# A nanobody against a Veillonellaceae DUF4911 protein

The surface this nanobody covered ran along a helix, through a loop and onto a strand of a DUF4911 domain-containing protein from Veillonellaceae. All structures and binding effects described here were predicted by computation, and none was measured.

Target sequence: MTEDTRVYIEIPPEEVNYINRIIEGYEYLGVLTTLNAKRATCQINSTRDTRDTVIDVLTHLPDVKVKILSSREEALKD

Starting nanobody: QVQLVESGGGLVQTGGSLRLSCAASGRTFSDYAMGWFRQAPGKEREFVSSIGRLTGLAFYANSVKGRFTISRDNAKNTVYLQMNSLKAEDTAVYYCAASYVYGGYGMTVDGDNYWGQGTQVTVSS

The predicted pose of the binder on its target:
Amino acid sequence: MTEDTRVYIEIPPEEVNYINRIIEGYEYLGVLTTLNAKRATCQINSTRDTRDTVIDVLTHLPDVKVKILSSREEALKD
Amino acid sequence: QVQLVESGGGLVQTGGSLRLSCAASGRTFSDYAMGWFRQAPGKEREFVSSIGRLTGLAFYANSVKGRFTISRDNAKNTVYLQMNSLKAEDTAVYYCAASYVYGGYGMTVDGDNYWGQGTQVTVSS
Repeated sequence: MTEDTRVYIEIPPEEVNYINRIIEGYEYLGVLTTLNAKRATCQINSTRDTRDTVIDVLTHLPDVKVKILSSREEALKD
Repeated sequence: QVQLVESGGGLVQTGGSLRLSCAASGRTFSDYAMGWFRQAPGKEREFVSSIGRLTGLAFYANSVKGRFTISRDNAKNTVYLQMNSLKAEDTAVYYCAASYVYGGYGMTVDGDNYWGQGTQVTVSS
């Protein structure tokens, strides 16, 4: 139970608001925070119960490039 | 690695129906989001539908909502596209896509997807 339930993503900057609405509106999966505005890397604070659903939804959205990042450090680079 | 084989395409009259199948082989099917794209002559490949690995939540292009239904059967490693109320503008080669959910770029035309060979759907009046 020591695993981080946060999800780190990189998305096109113009999609940040869309992704935020998905995360807030779809069963309130979590809370999105921007980490690097230039790259548009974000942190999604989720729970043990919602983390896999967050990843599942984000990885099949139509025509939106969402990359799941391996760590907070990767998201903060540059 | 994943190999994808589409089937079920053909010639159909406007208003008709077809059901496409995409059989997947190789690594674990349940780790992939699945989708359908299409490409009409002289046009770029475009998104049609996608379905996730866990929730069964599906997304559709606006042009096909209400007419097409995507589904998956993990026991058979197969994804389906039920196409109803077909129109001439649905004429295209339909491609199955598989996107690995970790480290990929999502369900996009230029994502790191595995692609099938395509199956032709022709809708005539």

Residues are numbered sequentially along each chain, without an antibody numbering scheme. Initially, the binder's CDR2 lay against the target's Asp56 and His60, while CDR3 reached from target Ile55 to Lys67. Each candidate made two replacements in the running best.

## I51H and T55Y

I51H with T55Y — predicted call: far worse. Both sat in CDR2, where binder Ile51 had only grazed target His60, but Thr55 had hydrogen-bonded to target Asp56 through backbone and side chain. The candidate could not be placed reliably, perhaps because tyrosine could not reproduce threonine's short-range bond.

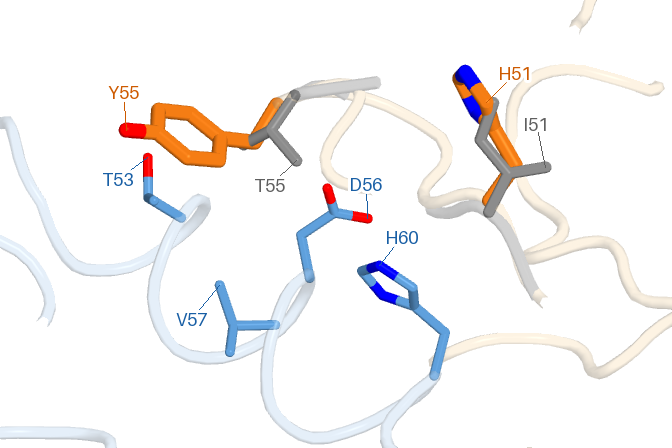
T55Y and I51H near target Thr53, Asp56, Val57 and His60, with old side chains gray, new ones orange and target residues blue. Dashes in these pictures mark polar contacts in a single prediction; the description keeps to bonds found in a majority of the models.

## I51L and G104E

Variant I51L/G104E, scored against the target: essentially no change in predicted affinity. Binder Leu51 skimmed target His60 as isoleucine had. In CDR3, Glu104 leaned on target Lys67, which glycine had scarcely reached, but binder Tyr105 lost its own contact there, possibly an even trade. The starting design stayed.

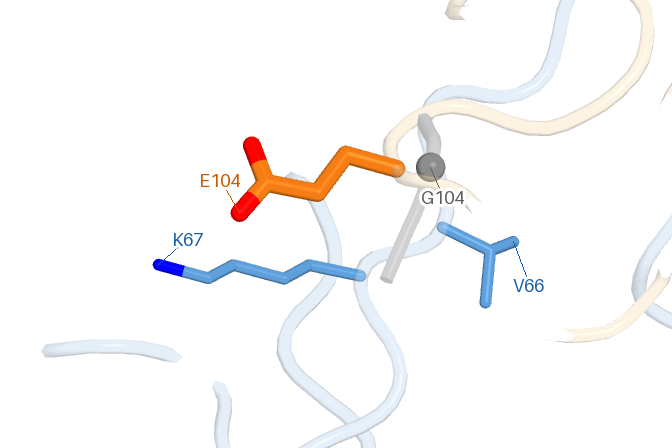
G104E beside target Val66 and Lys67.

## T55P and F59I

Versus the running best, T55P with F59I was predicted to bind far worse. No dependable pose emerged. Proline removed the hydroxyl and backbone NH available to target Asp56, while isoleucine replaced a CDR2 ring that had covered target His60, Leu61 and Pro62. Either loss could have been responsible.

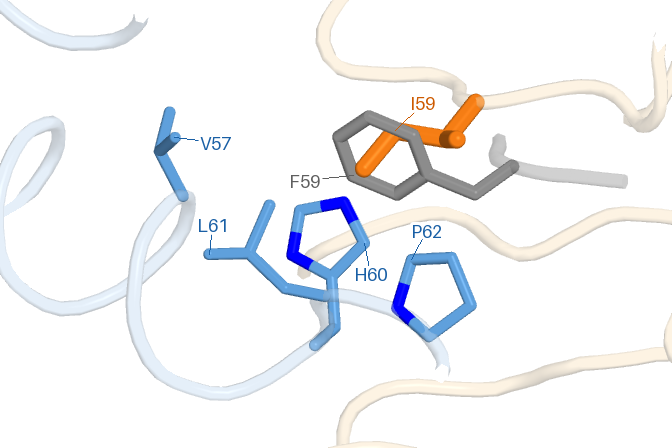
F59I with target Val57, His60, Leu61 and Pro62.

## T55V and G104A

T55V with G104A — predicted call: worse. Valine kept threonine's shape but lacked the hydroxyl that had bonded to target Asp56, while alanine added a methyl near the target strand. The pose was uncertain, so blaming the missing hydroxyl remained an inference.

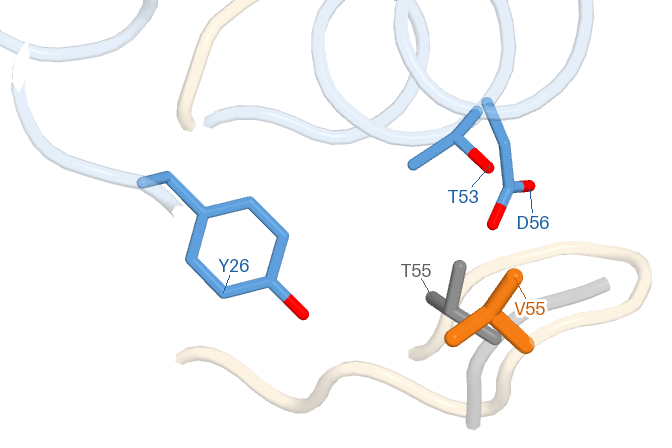
T55V laid onto the earlier design's pose, near target Tyr26, Thr53 and Asp56.

## A33N and Y105D

Variant A33N/Y105D, scored against the target: a predicted gain in affinity. In CDR1, Ala33 had hardly reached the helix end, whereas Asn33 hydrogen-bonded to the backbone and side chain of target Thr59 and rested against His60. In CDR3, Asp105 traded tyrosine's contact with target Lys67 for a backbone-to-backbone bond with Val66. Binder Val109 also gained a backbone bond to target Asp63. The added polar pairings plausibly helped, and both replacements were carried forward.

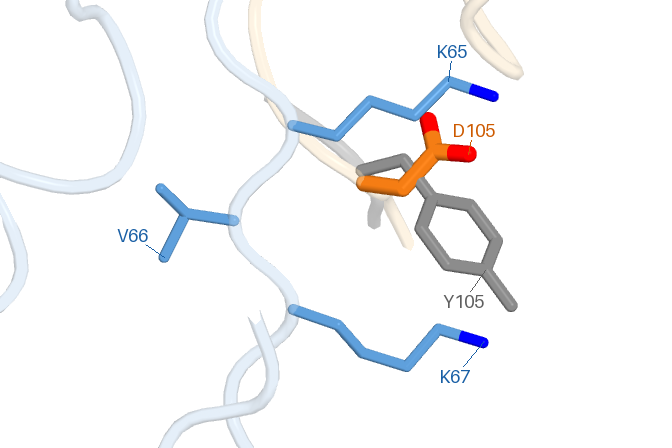
Y105D alongside target Lys65, Val66 and Lys67.

## M34F and R53Y

Versus the running best, M34F with R53Y was predicted to bind better. Position 34, in CDR1, had no lasting target contact before or after. In CDR2, Tyr53 kept arginine's backbone bond to target Asp56 and added packing against Ile55 and Asp56, although binder Tyr102 lost touch with target Ile68. The ring may have covered the helix better, but its effect was not isolated. Both were kept.

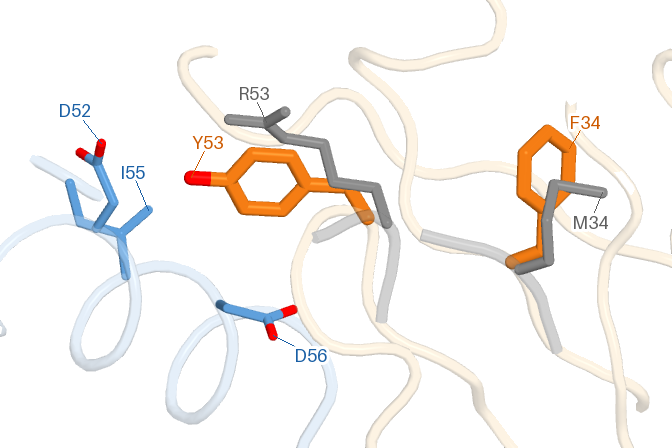
R53Y and M34F, shown with target Asp52, Ile55 and Asp56.

## Y100D and V109P

Y100D with V109P — predicted call: better. In CDR3, neither residue at position 100 held a steady target contact, and Pro109 merely brushed target Asp63, where valine had made a backbone bond. Binder Tyr53 also slipped off target Ile55. The contacts did not explain the gain, though proline might have stiffened the loop. This became the running best.

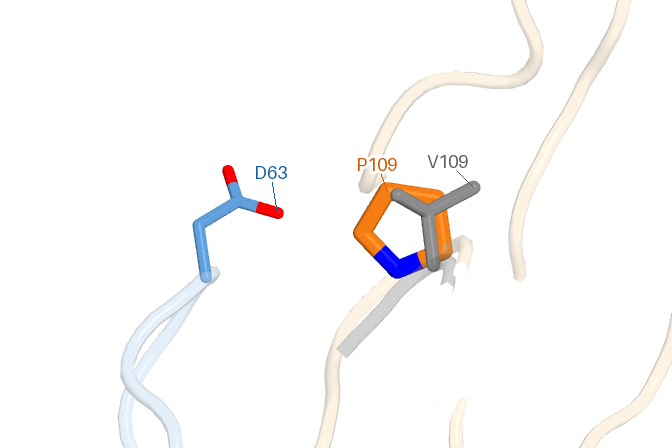
V109P next to target Asp63.

## F59G and G111L

Variant F59G/G111L, scored against the target: a large predicted loss in affinity. Glycine removed the binder's ring from target His60, Leu61 and Pro62, and leucine added bulk where CDR3 had passed lightly by target Lys65. Lost packing was a likely cause, but no trustworthy pose confirmed it.

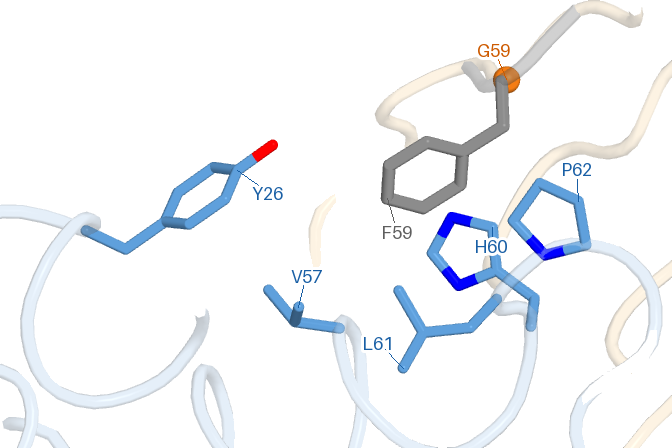
F59G laid onto the earlier design's pose, facing target His60, Leu61 and Pro62.

## S50Y and G56R

Versus the running best, S50Y with G56R was expected to bind far worse. Binder Ser50 had nestled against target His60 and bonded to its backbone, while binder Gly56 had grazed target Asp56. Both small CDR2 residues became large, and crowding may explain why no settled pose was found.

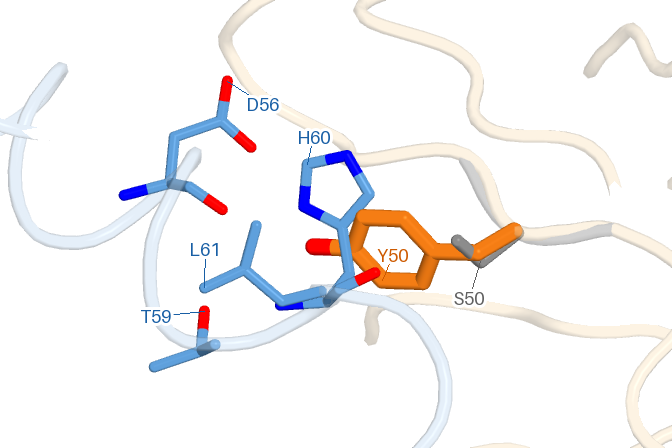
S50Y laid onto the earlier design's pose, near target Asp56, Thr59, His60 and Leu61.

## N33Q and M107V

N33Q with M107V — predicted call: far worse. Glutamine lengthened the side chain that had bonded to target Thr59. Valine shortened CDR3's Met107, which had lain against target His60 and paired backbones with Asp63. Either could have spoiled the fit around His60, but the pose was too uncertain to tell.

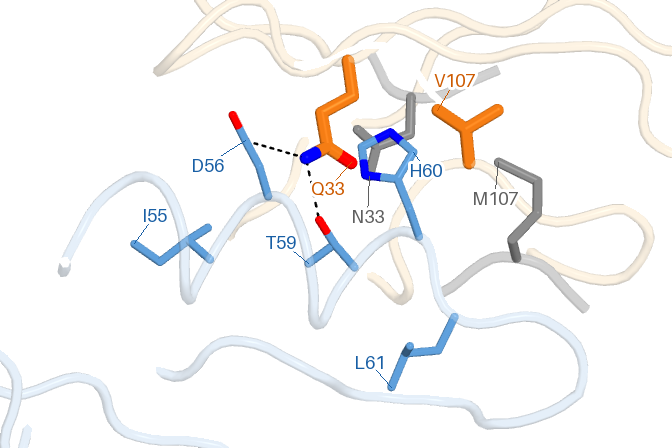
N33Q and M107V around target Asp56, Thr59, His60 and Leu61.

## Y102R and G104P

Variant Y102R/G104P, scored against the target: a large predicted loss in affinity. In the running best, binder Tyr102 had rested on target Ile55 and, once again, Ile68. Arginine, a poor match for that nonpolar patch, found no steady contact. Pro104 remained as peripheral as glycine, yet binder Asp105 and Gly106 lost their backbone bonds to target Val66, suggesting a distorted loop.

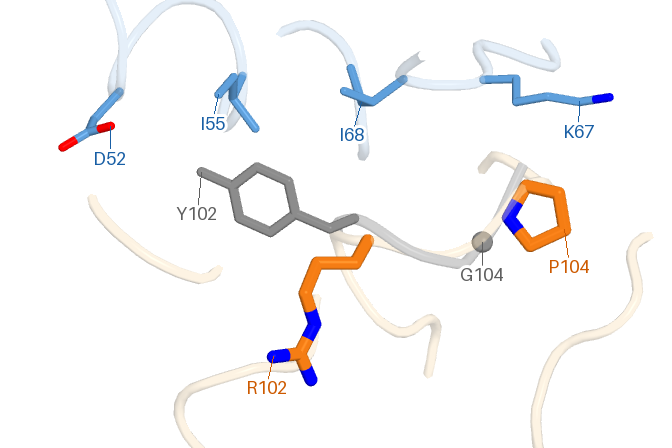
Y102R and G104P with target Asp52, Ile55, Lys67 and Ile68.

## S50T and T108R

Versus the running best, S50T with T108R was predicted to bind worse. Binder Thr50 preserved serine's contacts with target His60, and Arg108 in CDR3 lay along target Asp63, Val64 and Lys65 as threonine had. Despite some new contacts elsewhere, binder Phe47 left target Asp63, and binder Asp110 lost its salt bridge to Lys65. A positive charge beside that lysine may have been unfavorable.

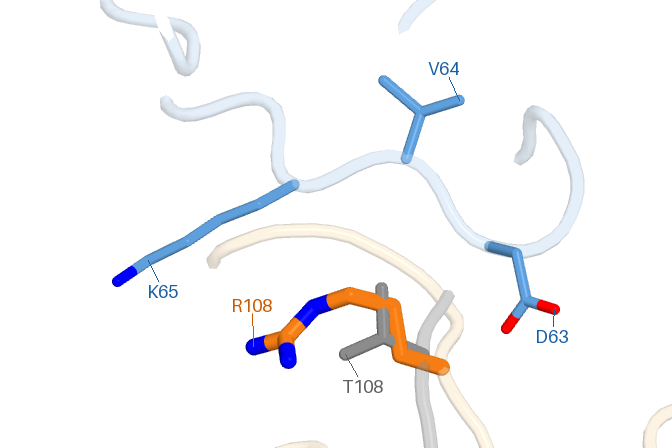
T108R against target Asp63, Val64 and Lys65.

## N33H and F59D

N33H with F59D — predicted call: far worse. Histidine replaced the binder amide that had bonded to target Thr59, and aspartate put a charge where a ring had met target His60, Leu61 and Pro62. Burying that charge would probably be costly, though no reliable pose was obtained.

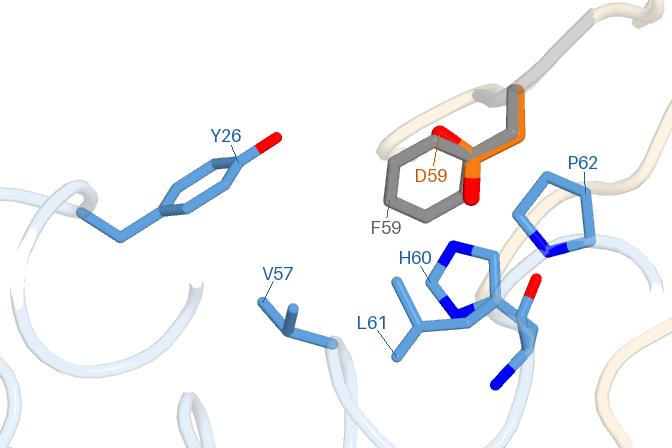
F59D laid onto the earlier design's pose, near target Tyr26, His60, Leu61 and Pro62.

## N33S and T55I

Variant N33S/T55I, scored against the target: a large predicted loss in affinity. Binder Ser33 bonded to target His60 but no longer to Thr59. Binder Ile55 touched target Thr53 and kept the backbone bond to Asp56, while losing the side-chain one. Binder Gly106 also came away from target Val66. Both replacements gave up polar pairings with the helix, which probably contributed.

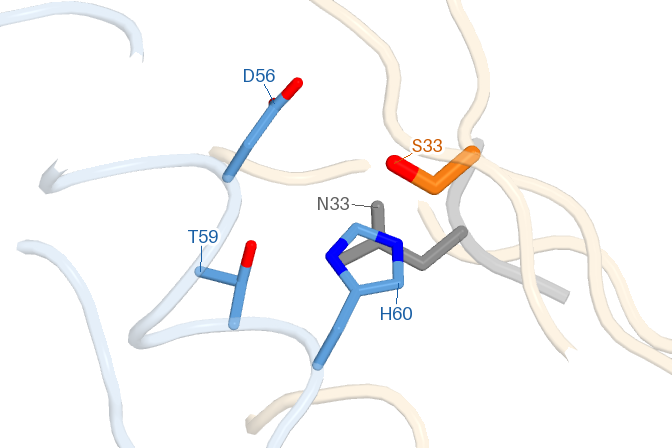
N33S beside target Asp56, Thr59 and His60.

## Y53R and D105Y

Versus the running best, Y53R with D105Y was expected to bind far worse. Both restored starting residues. Binder Arg53 made only glancing contact with target Asp56, despite their opposite charges. Tyr105 spread over target Lys65, Val66 and Lys67 without the backbone bond to Val66, and binder Asp110 lost its salt bridge. Broader packing apparently did not compensate for those bonds.

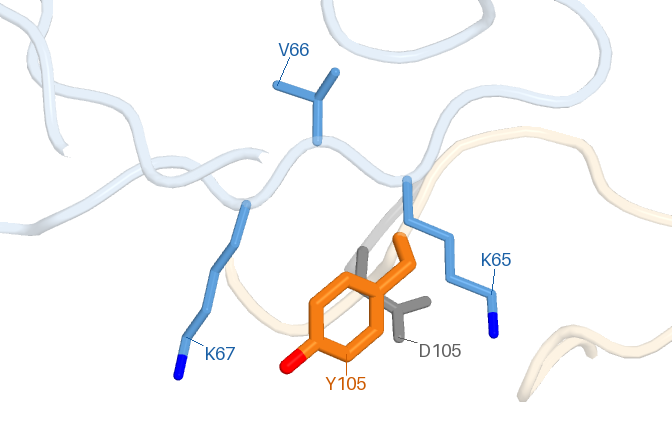
D105Y over target Lys65, Val66 and Lys67.

## Y53R and P109Y

Y53R with P109Y — predicted call: worse. Here binder Arg53 kept the backbone bond to target Asp56 but lacked tyrosine's packing. Tyr109 regained a backbone bond to target Asp63, while binder Phe47 lost contact with that residue. Proline had been favored without that bond, so loop shape may have mattered more, although the two replacements could not be separated.

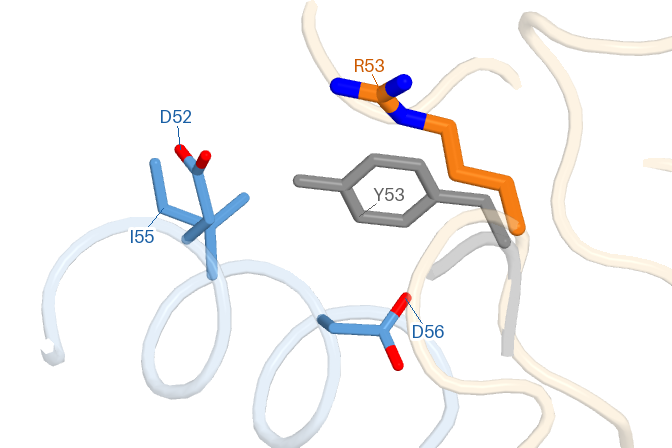
Y53R near target Asp52, Ile55 and Asp56.

## S50L and G104F

Variant S50L/G104F, scored against the target: a large predicted loss in affinity. Leucine removed the binder hydroxyl that had bonded to target His60's backbone, and phenylalanine added a ring near target Val66 and Lys67. The pose was unresolved. Since position 104 had earlier accommodated glutamate, position 50 was the likelier culprit.

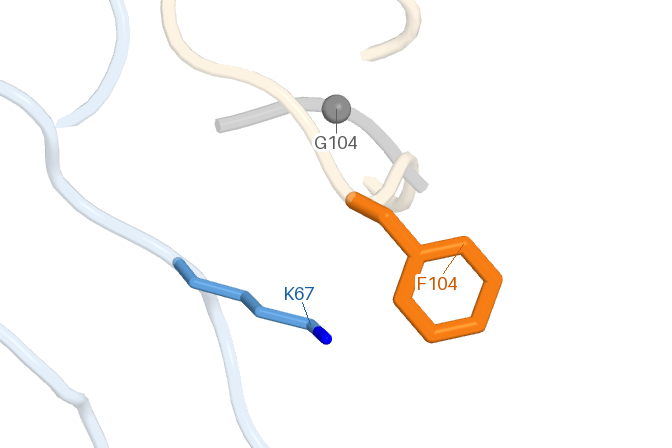
G104F laid onto the earlier design's pose, beside target Lys67.

## F59N and Y102I

Versus the running best, F59N with Y102I was predicted to bind far worse. The binder lost two rings, one from target His60, Leu61 and Pro62, the other from target Ile55 and Ile68. Smaller side chains presumably covered these patches poorly, though the model gave no convincing placement.

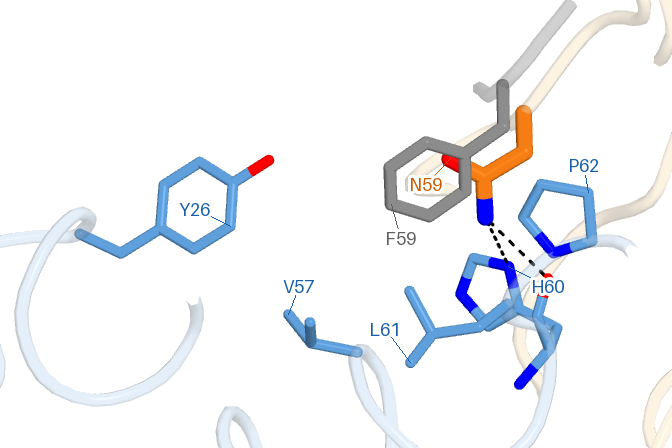
F59N with target Val57, His60, Leu61 and Pro62.

## The overall best design

The best design carried A33N, M34F, R53Y, Y100D, Y105D and V109P. It was predicted to bind far better than the start, with moderate confidence in its modelled interface.

Final sequence: QVQLVESGGGLVQTGGSLRLSCAASGRTFSDYNFGWFRQAPGKEREFVSSIGYLTGLAFYANSVKGRFTISRDNAKNTVYLQMNSLKAEDTAVYYCAASDVYGGDGMTPDGDNYWGQGTQVTVSS

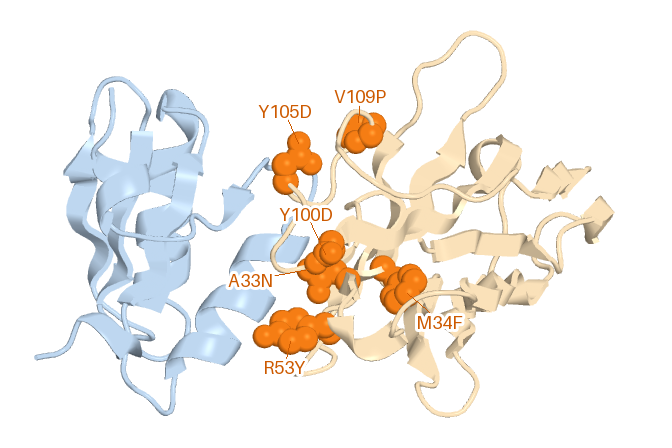
The whole final complex, target pale blue and binder pale orange, with side chains that differ from the start as orange spheres.

## What this target wants from a binder

Because replacements came in pairs, these preferences were inferred. Along the target helix, the predictions favored short polar binder residues: Thr55 for Asp56, Asn33 for Thr59 and Ser50 for the backbone of His60. They favored binder rings for packing: Tyr53 against Asp56, Phe59 over His60, Leu61 and Pro62, and Tyr102 on Ile55 and Ile68.

Along the target loop and strand, they favored a CDR3 that paired backbones, with Met107 meeting Asp63, and Asp105 and Gly106 meeting Val66. Binder Asp110 supplied the charge partner for target Lys65, and Pro109 possibly steadied the loop.

The predictions disfavored candidates that enlarged binder position 50, replaced Thr55 or Asn33, removed the rings at 53, 59 or 102, or put arginine at 108 beside the target's lysine.